Side-chain replacements in a nanobody designed against a HalX domain

The target was a HalX domain-containing protein from Halobacteria, and the sequence used may represent a single domain of it.

Target sequence: MLFDEVTDLIDDHSRDELESQLTELRDEQEELAAGYDVESLDEFREQLAEENFSAAELRERRNVIATWEAINTELGLVKHALQLYDDVVELSSPRTDSHSTLA

The site was helical and rich in acidic residues. One stretch presented Q21, E24, D27, E28, E31, L32, G35 and Y36, another presented R59, E60, N63, V64, A66, T67, A70, I71 and E74, and L9 also contributed. The binder was a 125-residue nanobody, numbered sequentially along its chain rather than by an antibody scheme.

Starting design: DVQLVESGGGLVQPGGSLRLSCAASGRTFSYFAMGWFRQAPGKAREFVVAITRRGRTHDAVSLEGRFTISRDNAKNTVYLQINSLRPEDTAVYYCASGVWRDLLRSSEGGDVFYWGQGTLVTVSS

The two are predicted to dock like this:
């Protein structure tokens, strides 16, 4: 995961937009799993290795794997962007004196 | 194998509009991002617009918002609405499926999963 990609997400999106994207990505992940009656990408890969698929079916399933990997990557980036959102925004703007208290 | 079949091309006058359709076979359409590319005679195929599986879109800035993509996952169909047609829009228009970020990078389609056979749009001046 690249820091530049996370900061780009924070710069380009509000927190609410990122939360919506997180929900959408989780839903996409669940829809893929349900569509193939598996619980994970790893299980999907195991099915691919165990079954006798035609060449066309193998190509299609490899494309599904590529799609699933892209969803997993984006989900990780959005999660990290949300975890870091307030910190990155605060570093990009002046500190508020209301939060600066003497120890 | 997945097939993508475009339709709706034809001859139109400048300033006119067209709606292209792309019907996809197979169960995986709703999992993929979709896009439209075009190729004018003697030129490289170029990106026009793309749509994520959930409906977020990105278009080429040079097309000035005249091209709108939409999808109907229940019908395995993606559409391209072309408005304010110009003679330079004359091209074969191709439907494509792939990973979202790859479609946005793939002017000639090396990372595209599937291509349609294309539909010709001719804008006579």
């Amino acid at each position: 995961m690249l820091f530049d990609e996370v900061t780009d997400l924070i710069d380009d999106h509000s927190r609410d937009e990122l939360e919506s994207q997180l929900t959408e990505l989780r839903d996409e992940q669940e829809e893929l799993a349900a569509g193939y009656d598996v619980e994970s990408l790893d299980e999907f890969r195991e099915q691919l290795a165990e079954e006798n698929f035609s060449a066309a079916e193998l190509r299609e399933r490899r494309n599904v794997i590529a799609t699933w990997e892209a969803i997993n990557t984006e989900l990780g980036l959005v999660k990290h962007a949300l975890q870091l959102y307030d910190d990155v925004v605060e570093l990009s703007s002046p500190r508020t004196d209301s939060h600066s208290t003497l120890a | 194998d997945v097939q993508l079949v475009e339709s709706g091309g034809g001859l139109v006058q400048p300033g006119g509009s067209l709606r292209l359709s792309c019907a996809a076979s197979g169960r995986t359409f709703s999992y993929f991002a979709m896009g439209w590319f075009r190729q004018a005679p003697g030129k490289a195929r170029e990106f026009v617009v793309a749509i994520t599986r959930r409906g977020r879109t990105h278009d080429a800035v040079s097309l000035e918002g005249r091209f709108t993509i939409s999808r109907d996952n229940a019908k395995n169909t993606v559409y391209l609405q072309i408005n304010s047609l110009r003679p330079e829009d004359t091209a074969v228009y191709y439907c494509a499926s792939g990973v979202w970020r790859d479609l946005l990078r793939s002017s000639e389609g090396g990372d595209v999963f599937y291509w349609g056979q294309g539909t010709l749009v001719t804008v006579s001046s």

All structures and outcomes described here were computed, not measured. Each trial altered the template, meaning the best design so far, and was compared with it. Replacements were always in the binder and were carried forward only when the variant came out ahead.

Trial 1 tested F32I, which came out behind in the prediction. F32, in CDR1, had rested against target N63, V64 and T67, whereas the isoleucine variant could not be placed reliably. A smaller, branched side chain probably covered this patch less well than a flat ring.

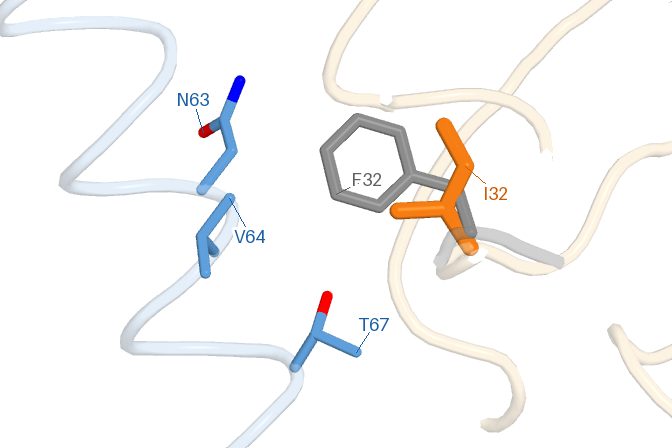
F32I near target N63, V64 and T67, with the old side chain in gray, the new one in orange and target residues in blue. Throughout, dashed lines are the polar contacts of just the one model drawn; the text follows the consensus of the predictions, so the two can differ.

In trial 2, F32L was inferior by the score. Leucine kept the hydrophobic character of the residue facing target N63, V64 and T67, but it gave no dependable binding geometry. Hydrophobicity alone therefore appeared insufficient here.

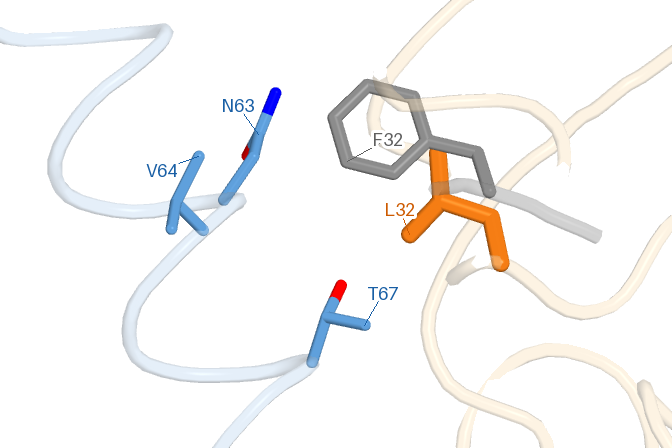
F32L beside target N63, V64 and T67.

Trial 3 introduced R27M in CDR1, and predicted affinity rose. The arginine had hydrogen-bonded to the backbone of target G35 and leaned on Y36, but it also lay near the like-charged target R61. Methionine only grazed target E60. Binder T28 gained a backbone hydrogen bond to E60 while losing its packing against that residue. Relief of charge repulsion may have outweighed the lost contacts, and the variant became the template.

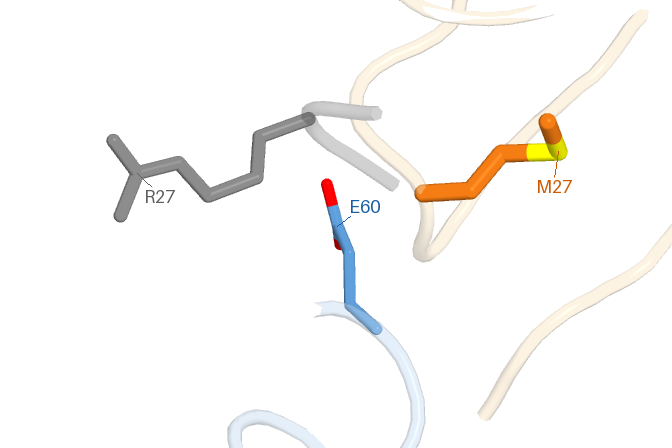
R27M with target E60.

With F113Y in trial 4, the modelled interface deteriorated sharply. F113, in CDR3, had lain against target N63 and A66, and the variant had no well-defined position on the target. The added hydroxyl may have lacked room or a hydrogen-bonding partner.

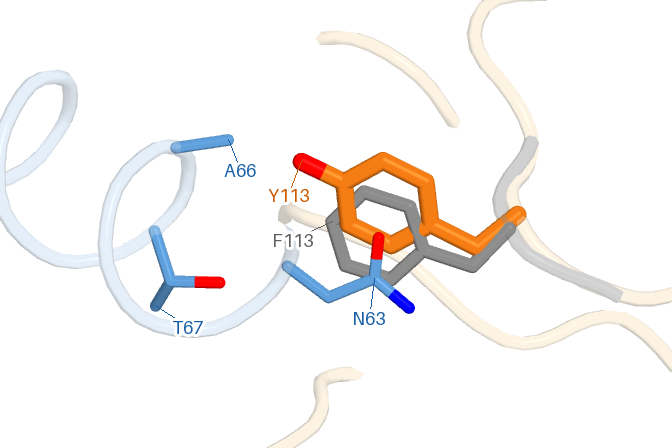
F113Y near target N63, A66 and T67.

Trial 5 combined T28Y+Y31K in CDR1 and came out far behind in the prediction. T28 had hydrogen-bonded to target E60, and Y31 had covered target L32 and Y36. The variant could not be positioned with confidence. A small polar anchor and an aromatic contact had been replaced together, so the loss could not be assigned to either.

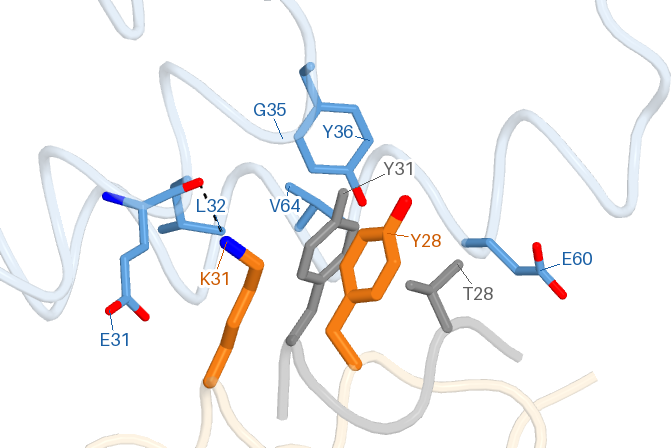
T28Y+Y31K among target E31, L32, G35, Y36, E60 and V64.

Trial 6 combined R53Q+R56S in CDR2 and came out far ahead in the prediction. R53 had formed a salt bridge with target E31 and a hydrogen bond to the backbone of E28, whereas glutamine simply rested against E28. At position 56, a salt bridge with target E24 became a serine hydrogen bond. Target E31 gained a hydrogen bond from binder S30 and packing from Y31, suggesting that removal of R53 freed it to engage CDR1. This trial alone could not separate the two replacements, and both entered the template.

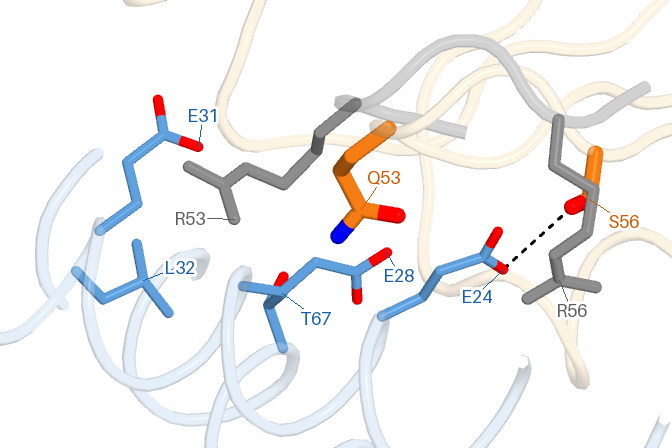
R53Q+R56S with target E24, E28, E31, L32 and T67.

In trial 7, V99T was expected to reduce affinity greatly. V99, in CDR3, had sat against target A66, and the threonine variant yielded no reliable pose. Threonine resembles valine in shape but exchanges a methyl for a hydroxyl, which probably suited the nonpolar alanine poorly.

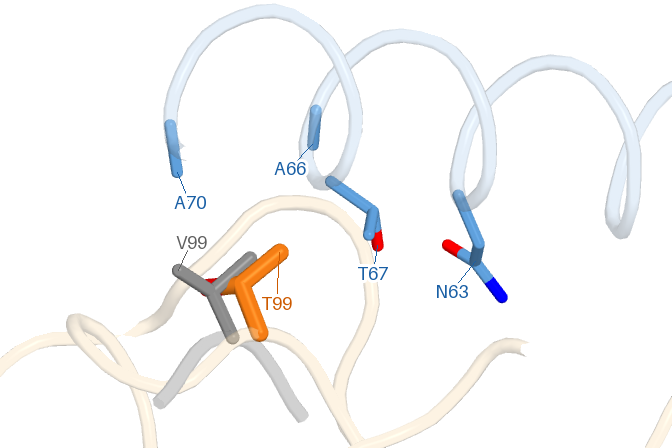
V99T near target N63, A66, T67 and A70.

Trial 8 tested Y114L in CDR3, and predicted affinity fell steeply. In this template, the tyrosine had hydrogen-bonded to target R59 and N63 and also lain against R59. Leucine offered neither a hydroxyl nor a flat ring, and the variant's placement was uncertain.

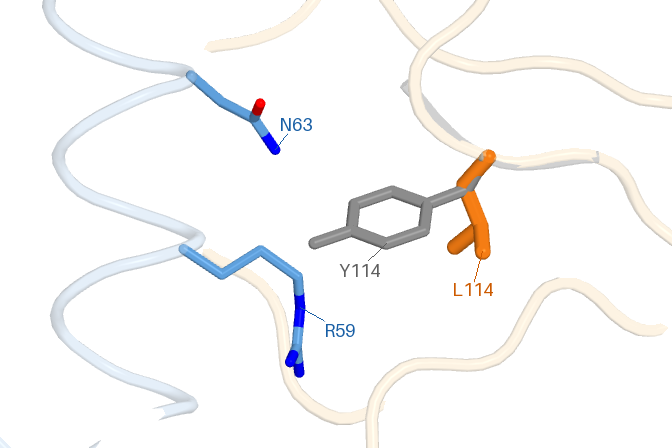
Y114L beside target R59 and N63.

S56R, in trial 9, was superior by the score. In place of the serine hydrogen bond, arginine restored the salt bridge with target E24 and reached Q21, consistent with a long cationic side chain suiting this acidic end of the site. The variant became the template. It differed from the trial 3 design only by R53Q, which identified that replacement as the source of the predicted gain in trial 6.

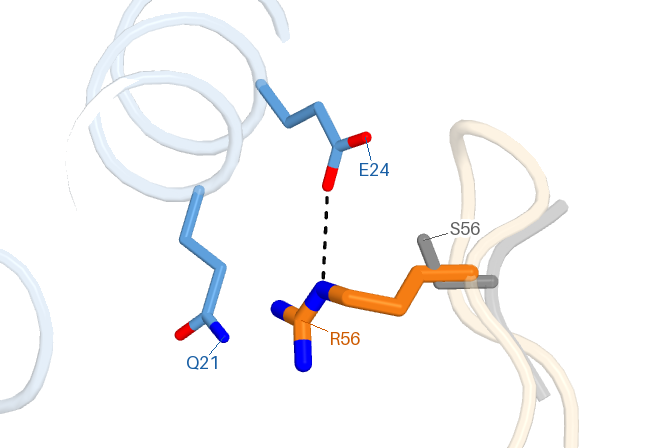
S56R with target Q21 and E24.

Trial 10 introduced F113E, and the modelled interface deteriorated severely. The ring that had covered target N63 and A66 gave way to a carboxylate, and no trustworthy pose emerged. A negative charge was probably ill suited to an uncharged patch on an acidic protein. Together with F113Y, this suggested a preference for a wholly nonpolar side chain.

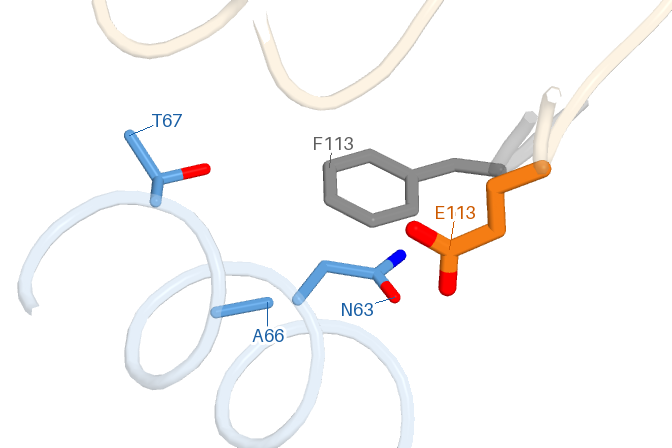
F113E near target N63, A66 and T67.

In trial 11, M27R was far inferior by the score. Methionine had made only marginal contact with target E60, while arginine regained packing against target Y36 and again approached R61. Binder T28 lost its backbone hydrogen bond to E60, and F32 lost its contact with that residue. As in trial 3, arginine seemed to cost more through repulsion and disturbance of CDR1 than it gained directly.

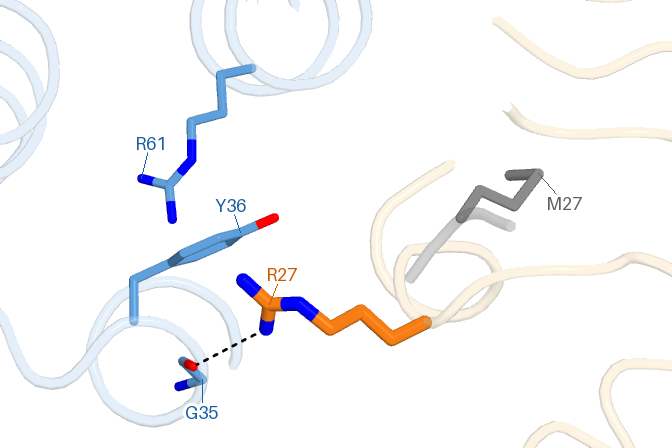
M27R with target G35, Y36 and R61.

Y31I followed in trial 12 and was expected to reduce affinity substantially. Isoleucine kept the tyrosine's contacts with target L32 and Y36 but no longer reached E31, and the hydrogen bond from binder S30 to E31 also disappeared. The larger ring apparently helped hold CDR1 against both the hydrophobic patch and the adjacent glutamate.

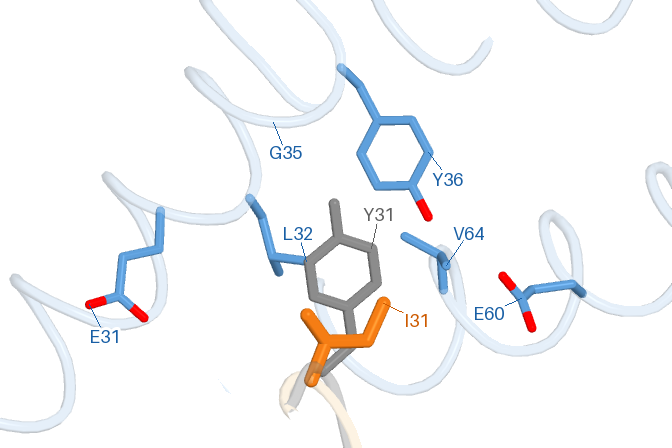
Y31I among target E31, L32, G35, Y36, E60 and V64.

Trial 13 paired M27R+F113E, and predicted affinity dropped sharply. The template's light contact from M27 to target E60 and its packing of F113 against N63 and A66 gave way to an unresolved binding mode. Each replacement had been strongly unfavorable alone, and there was no sign that they compensated for each other.

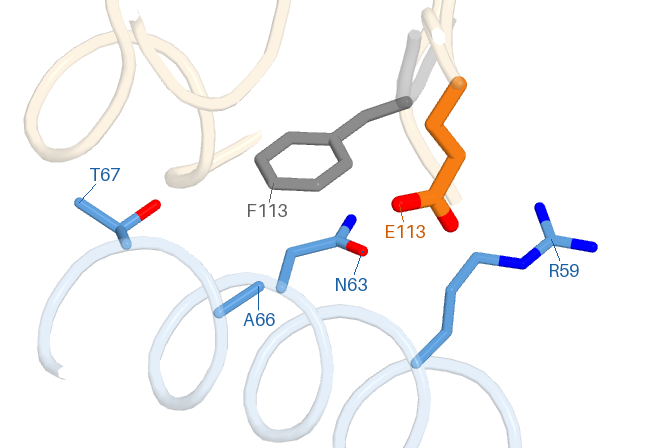
The F113E replacement near target R59, N63, A66 and T67.

With Y31P+R54F in trial 14, the modelled interface deteriorated markedly. Proline contacted target V64 instead of E31, L32 and Y36. In CDR2, R54 had run along target E24, D27 and E28 and formed a salt bridge with D27, whereas phenylalanine touched only E28. The hydrogen bonds from binder T28 to E60 and from S30 to E31 were lost as well. Proline may have distorted CDR1, and phenylalanine could not pair with the acidic cluster, but their separate effects were unknown.

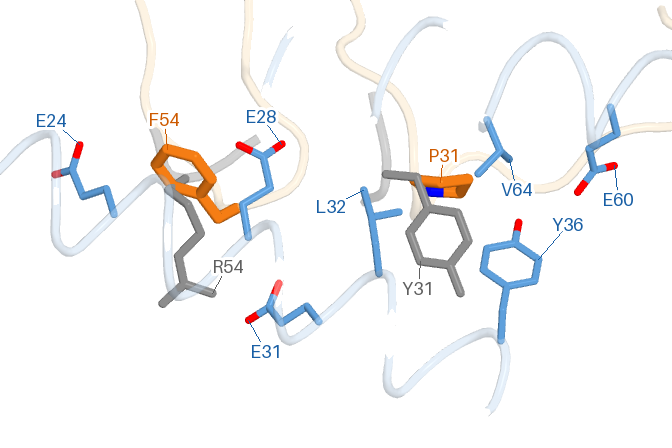
Y31P+R54F with target E24, E28, E31, L32, Y36, E60 and V64.

Trial 15 tested F32Q, which came out well behind in the prediction. The ring had by then spanned target E60, N63, V64 and T67, while glutamine only brushed N63 and T67. Binder Y114 gained a hydrogen bond and packing with E60, but S30 and Y31 lost their contacts with target E31. The phenylalanine thus seemed to support the seating of the loop as well as its own patch.

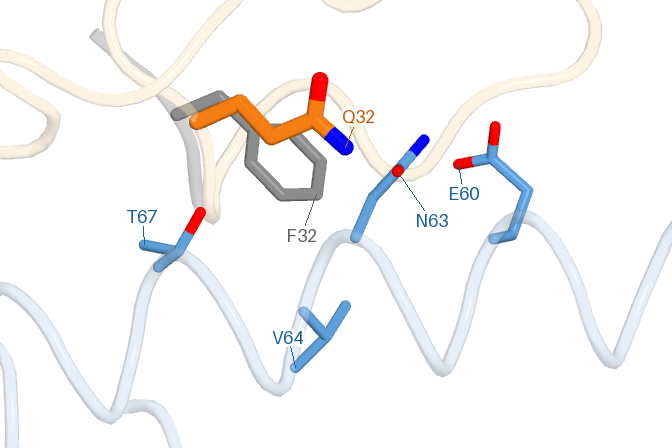
F32Q with target E60, N63, V64 and T67.

In trial 16, Y114I was greatly inferior by the score. The tyrosine in this template lay against target R59 without its earlier hydrogen bonds, yet the isoleucine variant still lacked a dependable pose. Taken with Y114L, this suggested that the ring itself mattered, perhaps as a flat surface for the arginine.

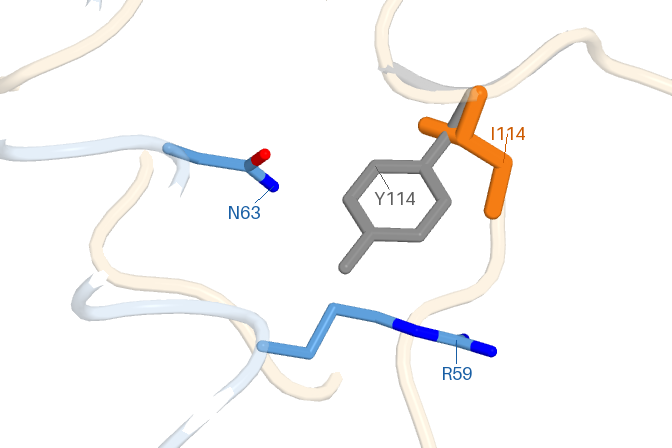
Y114I beside target R59 and N63.

Trial 17 applied F32L to the current template, and predicted affinity fell heavily. With the ring removed from target E60, N63, V64 and T67, the binder again could not be placed reliably. The changes at positions 27 and 53 had not made leucine an adequate substitute.

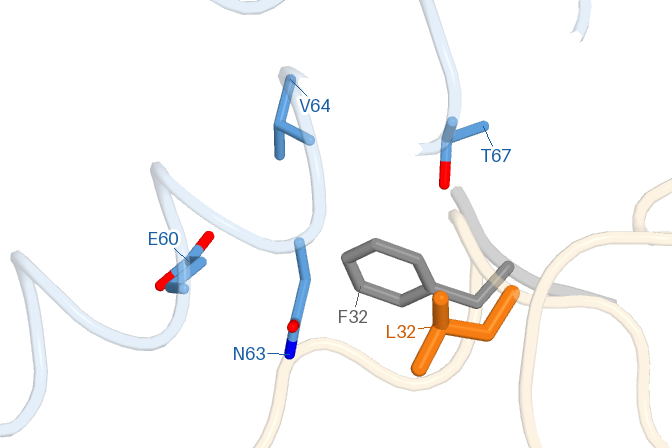
F32L near target E60, N63, V64 and T67.

Trial 18 combined F32K+R56K and was expected to reduce affinity considerably. F32 had covered the patch around target V64, and R56 had engaged target Q21 and E24; the variant gave no credible pose. Lysine preserved the charge at position 56, so the other results at position 32 made loss of the ring the likelier cause, although neither replacement was tested alone.

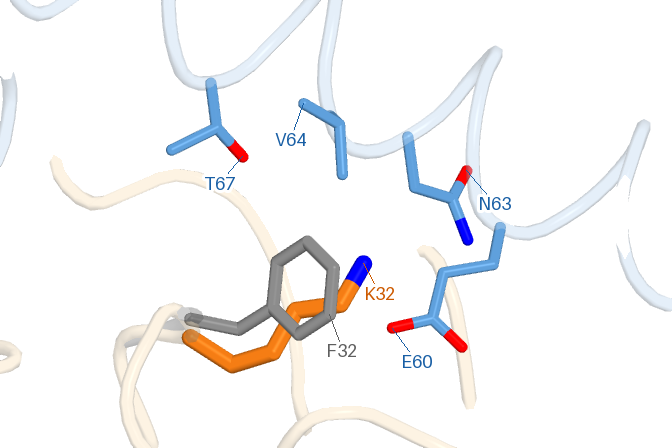
The F32K replacement near target E60, N63, V64 and T67.

The best design overall was the template from trial 9, which differed from the start by R27M+R53Q. It was far superior to the starting design by the score, and its interface was predicted with confidence.

Final design: DVQLVESGGGLVQPGGSLRLSCAASGMTFSYFAMGWFRQAPGKAREFVVAITQRGRTHDAVSLEGRFTISRDNAKNTVYLQINSLRPEDTAVYYCASGVWRDLLRSSEGGDVFYWGQGTLVTVSS

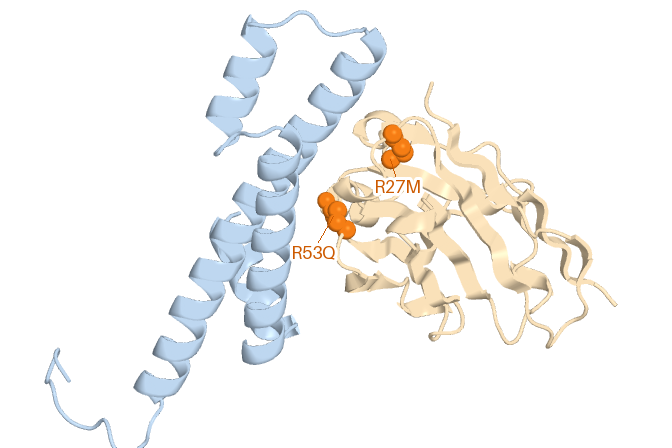
The final complex, with the target in pale blue, the binder in pale orange and the side chains that differ from the start as orange spheres.

The predictions favored an aromatic and nonpolar core: binder F32 over target E60, N63, V64 and T67, Y31 over E31, L32 and Y36, F113 against N63 and A66, V99 against A66, and Y114 against R59. Aliphatic substitutes at positions 31, 32 and 114 were disfavored, as was added polarity at 32, 99 and 113. Small polar side chains at binder T28 and S30 supplied hydrogen bonds to target E60 and E31, although neither position was varied alone.

Despite the target's acidity, the predictions favored positive charge only in particular places. Arginine was preferred to serine at binder position 56, opposite target E24. R54 and R101 formed salt bridges with target D27 and E74, but their individual value was not isolated. Arginine was best avoided at binder position 27, near target R61, and at position 53, where it appeared to compete with CDR1 for target E31. Neutral methionine and glutamine, respectively, were favored there.